Researcher: What is the target, and where does the binder sit?

Modeller: The target is the FAD assembly factor SdhE from Suttonella. An antibody Fv covers a patch of helices and loops with both hydrophobic and charged residues. All structures and outcomes here are computed predictions, untested by experiment.

Researcher: The target sequence is: MNPRLKWLCRRGMKELDLLMESYLQQDYPQASKARQVAFEKLLGYQDPLILDLLFGRERDADAEVQALIDILHDYQVAKAGE

The starting Fv is: VH: EVQLVQSGGDLVQPGGSLRLSCAVSGFTGSPPLMTWVRQAPGRGLEWVSLIFIFNIIFYADSVKGRFTISRDNSKNTLYLQMNSLRVEDTAVYYCARGQRTDKGRWVPAYWGQGTLVTVSS VL: DIQMTQSPSALSASVGDRVTITCQASQDIRDLLNWYQQKPGKAPKLLIYDADSLETGVPSRFSGGGSGTDFTFTISSLQPEDIATYYCHQTRSTPETFGQGTKVELK

Modelled complex:
Amino acid sequence: MNPRLKWLCRRGMKELDLLMESYLQQDYPQASKARQVAFEKLLGYQDPLILDLLFGRERDADAEVQALIDILHDYQVAKAGE
Amino acid sequence: EVQLVQSGGDLVQPGGSLRLSCAVSGFTGSPPLMTWVRQAPGRGLEWVSLIFIFNIIFYADSVKGRFTISRDNSKNTLYLQMNSLRVEDTAVYYCARGQRTDKGRWVPAYWGQGTLVTVSS
Amino acid sequence: DIQMTQSPSALSASVGDRVTITCQASQDIRDLLNWYQQKPGKAPKLLIYDADSLETGVPSRFSGGGSGTDFTFTISSLQPEDIATYYCHQTRSTPETFGQGTKVELK
Repeated sequence: MNPRLKWLCRRGMKELDLLMESYLQQDYPQASKARQVAFEKLLGYQDPLILDLLFGRERDADAEVQALIDILHDYQVAKAGE
Repeated sequence: EVQLVQSGGDLVQPGGSLRLSCAVSGFTGSPPLMTWVRQAPGRGLEWVSLIFIFNIIFYADSVKGRFTISRDNSKNTLYLQMNSLRVEDTAVYYCARGQRTDKGRWVPAYWGQGTLVTVSS
Repeated sequence: DIQMTQSPSALSASVGDRVTITCQASQDIRDLLNWYQQKPGKAPKLLIYDADSLETGVPSRFSGGGSGTDFTFTISSLQPEDIATYYCHQTRSTPETFGQGTKVELK
């Protein structure tokens, strides 16, 4: 586990925290270098932009970041009672 | 075929509580976006709340702190818990399922039949 | 919050007429604008999304246009079944506001 990346997943919005931490724990270790770089780039964005990308209101010019946004749509898990 | 079947509408007194349900069928998996929209008698449509992936949730200011949107993915059911009800909450409440467009945007595309909530003393 | 203003509030037209409804946003919403049709006692039906894209199964006489703050919705040749109230709807930001509606009646 990378402590810096775990800290960057903590954004003050619980739902984004959960989304980013889930990816960091479940998929990031097995991801290609290009996808790891894209995730780190996504973590550097402000929350309003991340939300706009997730809702599809914006598209990222970086194809790897945009591909990552599309993968995150498959994370359709509502955590009960957390 | 996607269907949204609503229930839970009733007559309640001001200050009361009510839970609306919206059962979704006709597809596999949980839809990423669900929305509540209401319509007071003789009035236009008013957006109430949405729930998105990982329970990203937003509310209209008029209902913040009183209404709670939630869903149970095992039952494919969307809920709206309404507390501290006011006369101005009287409306037909619609649930809607988002559809992702070819530009990647989410748009309410499938709608339930509506359920009437009346708040009156 | 983004306010959506429709014009006119109501109109009457004959079968075959061209009908135009406008919608103005209080801020730039790019093309994040939808149009819905609602008949009495029924749920809204999506007609147009992303300002100008026709939803599957919607007749080609319906069209939309515009971007930024000024949008139009057009029925090229009004049919009796088009008698309804029409709403614009923005998804640029929450709350995802609707216009106040335009009631279309047959002359």

How do they meet?

Modeller: I mark the heavy and light chains H: and L:, leave target residues unprefixed, and number each chain sequentially. CDR-H2 lies against Leu54, Phe55 and nearby hydrophobic residues. CDR-H3 reaches Phe55, Gly56, Asp70 and His73, while the light chain meets Asp52, Arg57 and Glu58.

Researcher: In the first trial, are H:Arg100→Trp and L:Thr91→Ser bad news for binding?

Modeller: Yes, predicted binding suffers. Tryptophan rests against Gly56 and His73 but cannot replace arginine's salt bridge to Asp70, a plausible cost. Serine keeps the backbone hydrogen bond to Arg57. The binder also shifts, and H:Arg105 loses its hydrogen bond to Gly56. The starting design remains the parent sequence.

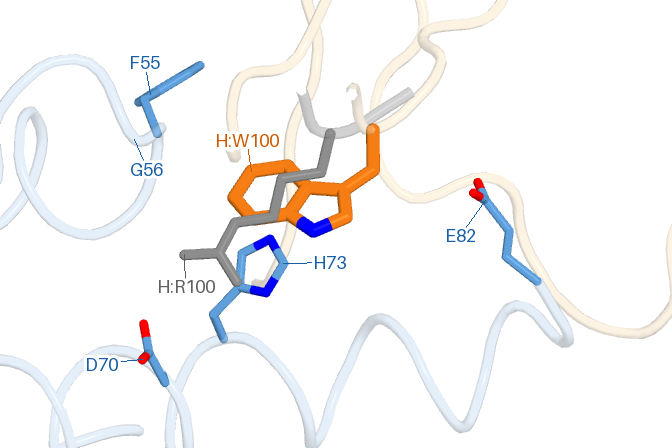
H:Arg100→Trp near Gly56, Asp70 and His73, with the old side chain gray, the new one orange and target residues blue. These views use one predicted model apiece and draw its polar contacts as dashes; the discussion ignores those that don't recur across predictions.

Researcher: After H:Phe52→Tyr and H:Ile56→Val, how well does it bind?

Modeller: Far less well, by prediction. In the parent sequence, H:Phe52 contacts Leu54 and Phe55, and H:Ile56 contacts Met13, Glu15, Leu51 and Phe55. Adding a hydroxyl and trimming a carbon may spoil this largely nonpolar fit, but the variant has no reliable placement to inspect.

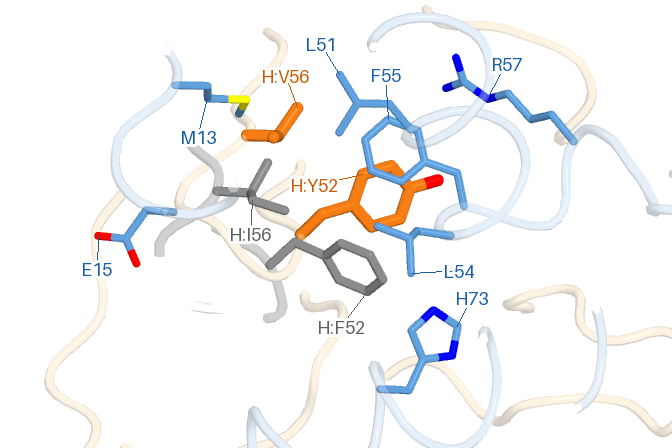
H:Phe52→Tyr and H:Ile56→Val with Met13, Leu51, Leu54 and Phe55.

Researcher: Would H:Leu33→Pro and H:Ile53→Phe compromise the hold on the target?

Modeller: Yes, the predicted hold is much weaker. H:Leu33 originally grazes Phe55, and H:Ile53 leans on Gln76. Proline might distort the backbone, or phenylalanine might crowd the site, but the new contacts are too uncertain to say.

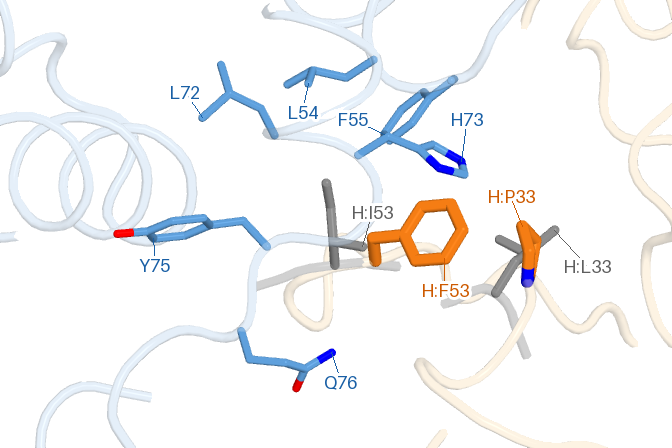
H:Leu33→Pro and H:Ile53→Phe with Phe55, His73 and Gln76.

Researcher: What do H:Ile53→Leu, H:Arg100→Trp and L:Arg92→Lys do to binding?

Modeller: They weaken modelled binding greatly, leaving no trustworthy arrangement. Tryptophan again removes the charge facing Asp70. Lysine keeps the charge that pairs with Asp52 but shortens its reach, and leucine moves the branch point beside Gln76. Any of these could contribute.

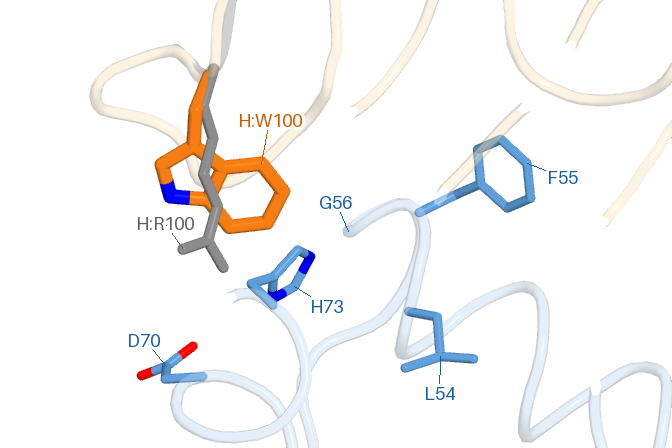
H:Arg100→Trp near Asp70 and His73, with the variant overlaid on the earlier design's pose.

Researcher: Could H:Pro32→Lys and H:Asn55→Asp boost affinity?

Modeller: Yes, predicted affinity rises. Proline only brushes Gln76, whereas lysine lies against His73 and forms a salt bridge with Asp74. H:Asp55, like the asparagine, hardly reaches Glu15, and H:Arg105 settles against Gly56. The new charge pair is a plausible reason, though neither mutation is tested alone. Both enter the parent sequence.

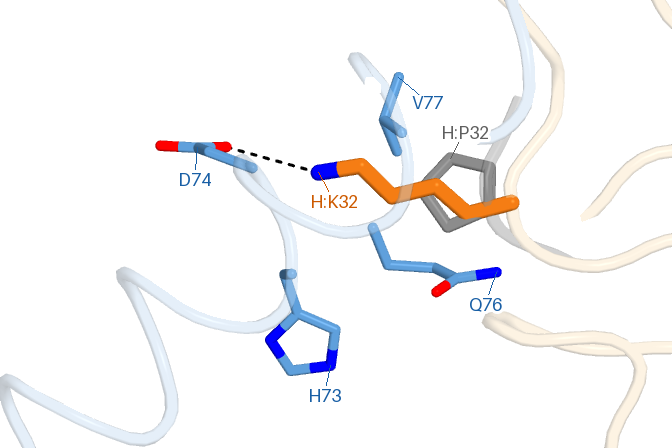
H:Pro32→Lys with His73, Asp74 and Gln76.

Researcher: How would H:Ser30→Asn, H:Phe52→Trp and H:Ile53→Leu change the interaction?

Modeller: They are predicted to weaken it sharply. H:Asn30, like the serine, makes no lasting contact, and leucine retains isoleucine's current contact with His73. Tryptophan keeps Leu54 and Phe55 but loses His73. Nearby, H:Phe54 loses Leu18 and Tyr75, and H:Ile56 loses Leu51, so the larger ring may be unseating its neighbours.

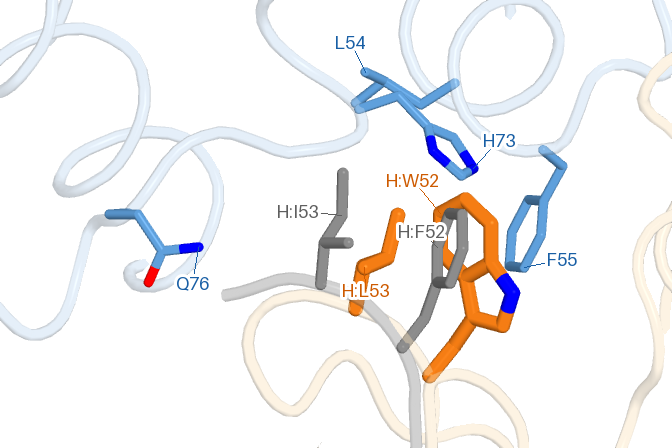
H:Phe52→Trp and H:Ile53→Leu with Leu54, Phe55 and His73.

Researcher: Are H:Phe58→Tyr and L:Arg30→Lys bad news for binding?

Modeller: No, good news: predicted binding improves. Tyrosine keeps an aromatic ring against Phe55. Lysine preserves both the salt bridge to Glu58 and the hydrogen bond to the Arg57 backbone. These unchanged contacts do not explain the gain. Both mutations are carried forward.

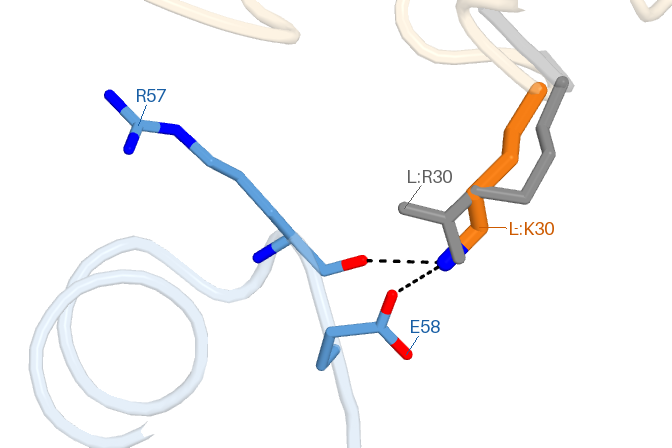
L:Arg30→Lys beside Arg57 and Glu58.

Researcher: After H:Lys32→Asn, H:Asp55→Glu and H:Tyr58→Val, how well does it bind?

Modeller: Less well than the parent sequence, the prediction says. Asparagine gives up the Asp74 salt bridge and only skims His73 and Val77. Valine loses the ring's contact with Phe55, presumably being too short, while glutamate stays marginal at Glu15. L:Arg92 also loses a backbone hydrogen bond to Arg57. The trial cannot separate these losses.

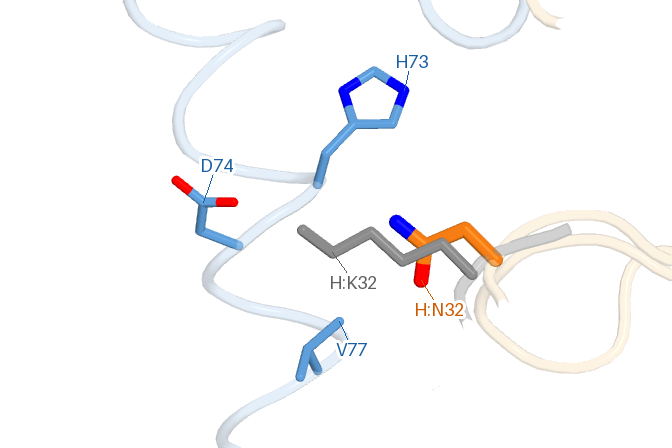
H:Lys32→Asn with His73, Asp74 and Val77.

Researcher: Would H:Leu50→Met, H:Tyr58→Pro and H:Gly104→Ile compromise the hold?

Modeller: Yes, severely in the prediction, and the binder's position becomes uncertain. H:Leu50 and H:Tyr58 both contact Phe55 in the parent sequence, so that packing may be disturbed. Isoleucine also adds bulk where glycine just grazes Phe55 and Gly56.

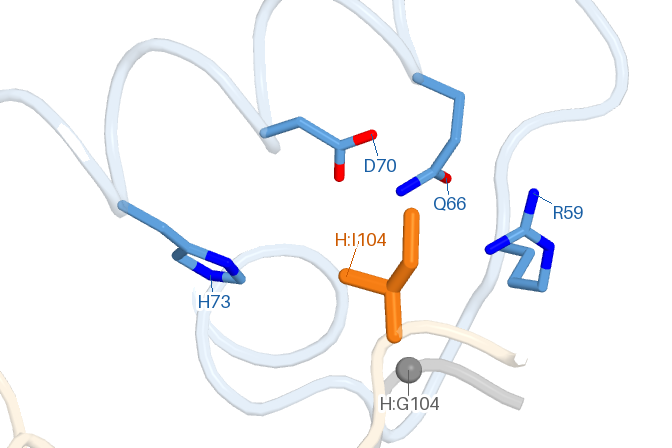
H:Gly104→Ile with Arg59, Gln66, Asp70 and His73.

Researcher: What do H:Gly29→Ser, H:Pro31→Ala and H:Trp106→Ser do to binding?

Modeller: They strengthen predicted binding. Neither CDR-H1 position has a stable target contact before or after. Tryptophan contacts Phe55 and hydrogen-bonds to His73, while serine scarcely reaches either. However, H:Arg100 gains a hydrogen bond to His73 and H:Ile53 gains contact with Leu54, although H:Lys32 loses its Asp74 salt bridge. Less bulk may let the neighbours settle, but the CDR-H1 changes could also matter. All three join the parent sequence.

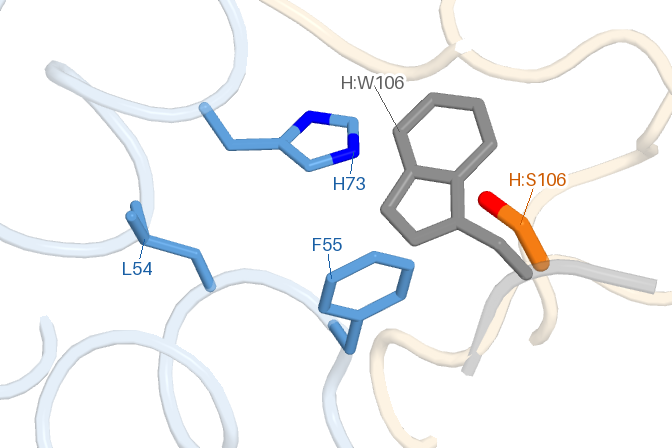
H:Trp106→Ser with Leu54, Phe55 and His73.

Researcher: Could H:Asp55→His and H:Ile56→Tyr boost affinity?

Modeller: No, computed affinity falls steeply. Histidine makes fuller contact with Glu15 than aspartate does. Tyrosine keeps Met13 and Glu15, trades Phe55 for Leu51, and hydrogen-bonds to the Leu16 backbone. Meanwhile H:Phe54 gains Glu15 but loses Leu18 and Tyr75, and H:Arg100 loses its hydrogen bond to His73. The new contacts apparently fail to repay the lost hydrophobic packing.

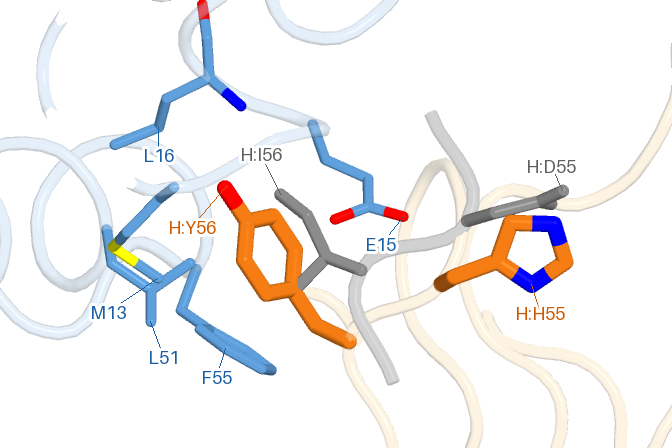
H:Asp55→His and H:Ile56→Tyr with Met13, Glu15, Leu16, Leu51 and Phe55.

Researcher: How would H:Phe52→Ile and H:Ile56→Gly change the interaction?

Modeller: The modelled interaction becomes far weaker, with no dependable bound structure. The mutations remove the ring against Leu54, Phe55 and His73, and the whole side chain against Met13, Glu15 and Phe55. That probably leaves the hydrophobic patch poorly covered.

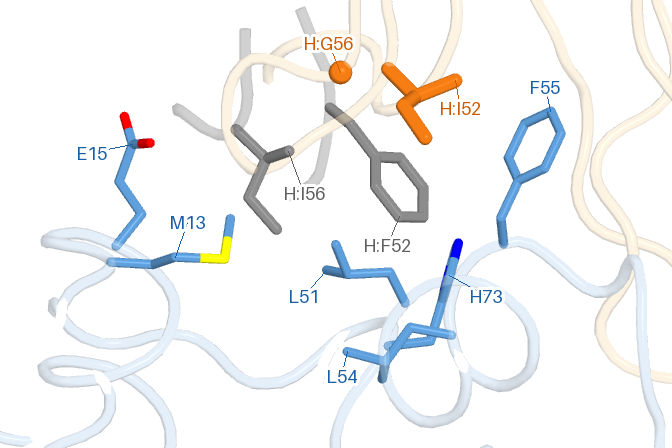
H:Phe52→Ile and H:Ile56→Gly with Met13, Leu54, Phe55 and His73.

Researcher: Are H:Gly104→Ser and L:Arg92→Ile bad news for binding?

Modeller: Yes, predicted binding suffers badly. Serine turns a faint contact with Arg59 into a hydrogen bond. Isoleucine keeps the backbone hydrogen bond to Arg57 but forfeits arginine's salt bridges to Asp52 and Glu58. The binder shifts, and L:Thr91 loses its bond to Arg57. Losing those charge pairs may outweigh anything serine adds.

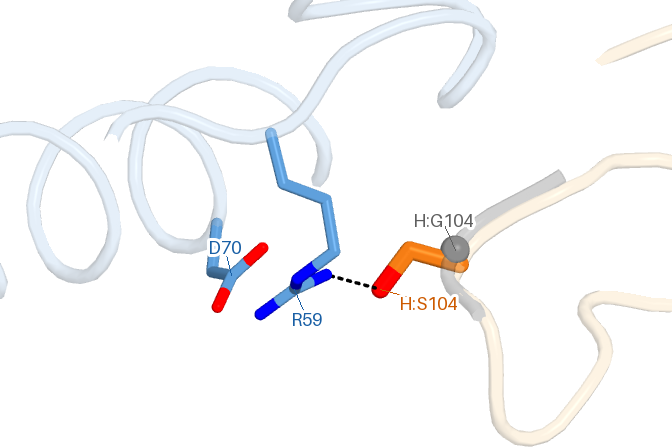
H:Gly104→Ser with Arg59 and Asp70.

Researcher: After H:Leu33→Ala, H:Gly104→Lys and L:Lys30→Gly, how well does it bind?

Modeller: It is expected to bind much less well, and its new contacts cannot be trusted. Alanine shortens a side chain that now rests on Phe55, and glycine removes the charge paired with Glu58. The added lysine could also be repelled by Arg59.

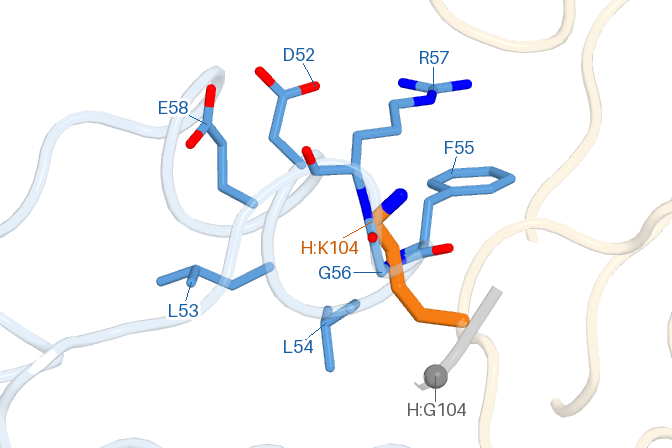
H:Gly104→Lys near Phe55, Gly56 and Arg57, with the variant overlaid on the earlier design's pose.

Researcher: Would H:Leu50→Trp, L:Lys30→Gln and L:Ser93→Gln compromise the hold?

Modeller: Yes, the computed hold loosens greatly, with no clear docking position. Tryptophan may be too large for leucine's place against Phe55, and neutral glutamine cannot keep lysine's salt bridge to Glu58. L:Ser93 only brushes Arg57 beforehand, so its part is unclear.

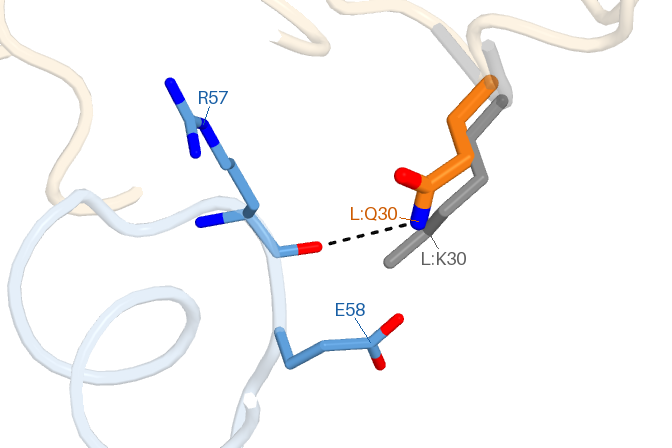
L:Lys30→Gln beside Arg57 and Glu58.

Researcher: What do H:Phe52→Tyr, H:Asp55→Trp and L:Leu32→Val do to binding?

Modeller: They weaken predicted binding drastically. Tyrosine again adds a hydroxyl to the ring facing Leu54 and Phe55, tryptophan adds bulk near Glu15, and valine shortens a side chain lying against Arg57. Without a reliable complex, each is only a possible cause.

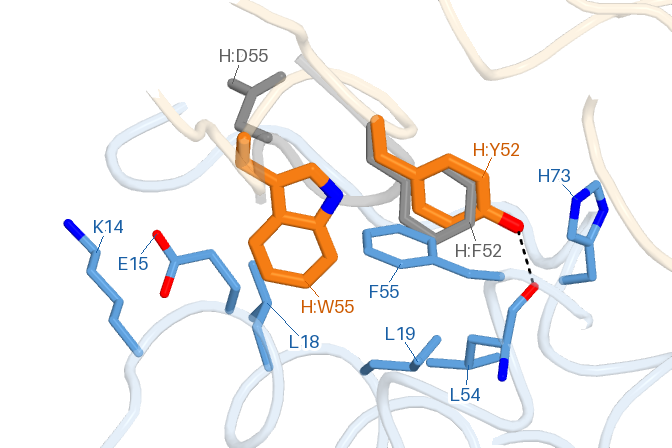
H:Phe52→Tyr and H:Asp55→Trp with Glu15, Leu54, Phe55 and His73.

Researcher: Could H:Asp55→Ile, H:Gly104→Leu and H:Arg105→Ser boost affinity?

Modeller: No, expected affinity drops a long way, and the placement is unresolved. H:Arg105 lies along Gly56 and hydrogen-bonds to its backbone, which serine may be too short to do. The other mutations put nonpolar side chains near charged Glu15 and Arg59, possibly a poor match.

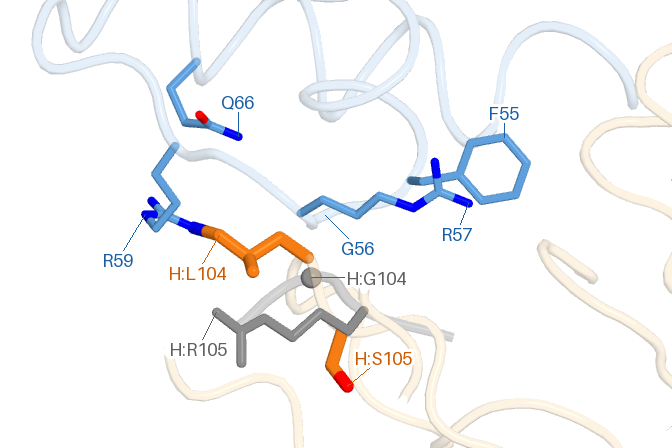
H:Gly104→Leu and H:Arg105→Ser with Phe55, Gly56 and Arg59.

Researcher: Which design is best overall?

Modeller: The one combining H:Gly29→Ser, H:Pro31→Ala, H:Pro32→Lys, H:Asn55→Asp, H:Phe58→Tyr, H:Trp106→Ser and L:Arg30→Lys. Its predicted binding is far better than the starting design's, and its interface is modelled with confidence.

Its sequence is: VH: EVQLVQSGGDLVQPGGSLRLSCAVSGFTSSAKLMTWVRQAPGRGLEWVSLIFIFDIIYYADSVKGRFTISRDNSKNTLYLQMNSLRVEDTAVYYCARGQRTDKGRSVPAYWGQGTLVTVSS VL: DIQMTQSPSALSASVGDRVTITCQASQDIKDLLNWYQQKPGKAPKLLIYDADSLETGVPSRFSGGGSGTDFTFTISSLQPEDIATYYCHQTRSTPETFGQGTKVELK

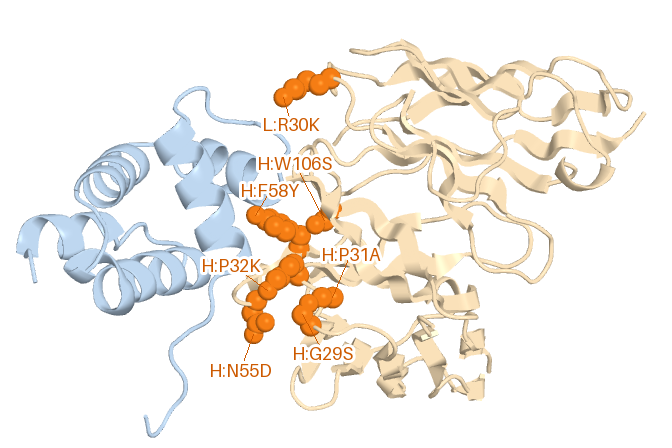
The whole final complex, with the target pale blue, the binder pale orange and side chains that differ from the start as orange spheres.

Researcher: So what does this target want from a binder?

Modeller: The predictions favor closely fitted hydrophobic side chains around Phe55: H:Leu33, H:Leu50, H:Phe52, H:Ile56 and a ring such as H:Tyr58. H:Ile53 extends that surface to Leu54 and His73, and H:Phe54 to Leu18, Leu19, Tyr75 and Val77.

Around it, they favor positive charges facing acidic residues: H:Arg100 at Asp70, L:Lys30 at Glu58, and L:Arg92 at Asp52 and Glu58. H:Lys32 fits beside His73 and Asp74, though its salt bridge appears dispensable. H:Arg105, L:Leu32 and L:Thr91 hold the Gly56 and Arg57 loop through packing and hydrogen bonds.

They also favor keeping H:Gly104 and H:Ser106 small, and disfavor resizing H:Phe52 or H:Ile56, putting proline into the Phe55 cluster, or removing the charges facing Asp52, Glu58 and Asp70. Since every trial combines mutations, these preferences are inferences, but added contacts seem not to help when they displace the hydrophobic packing of CDR-H2.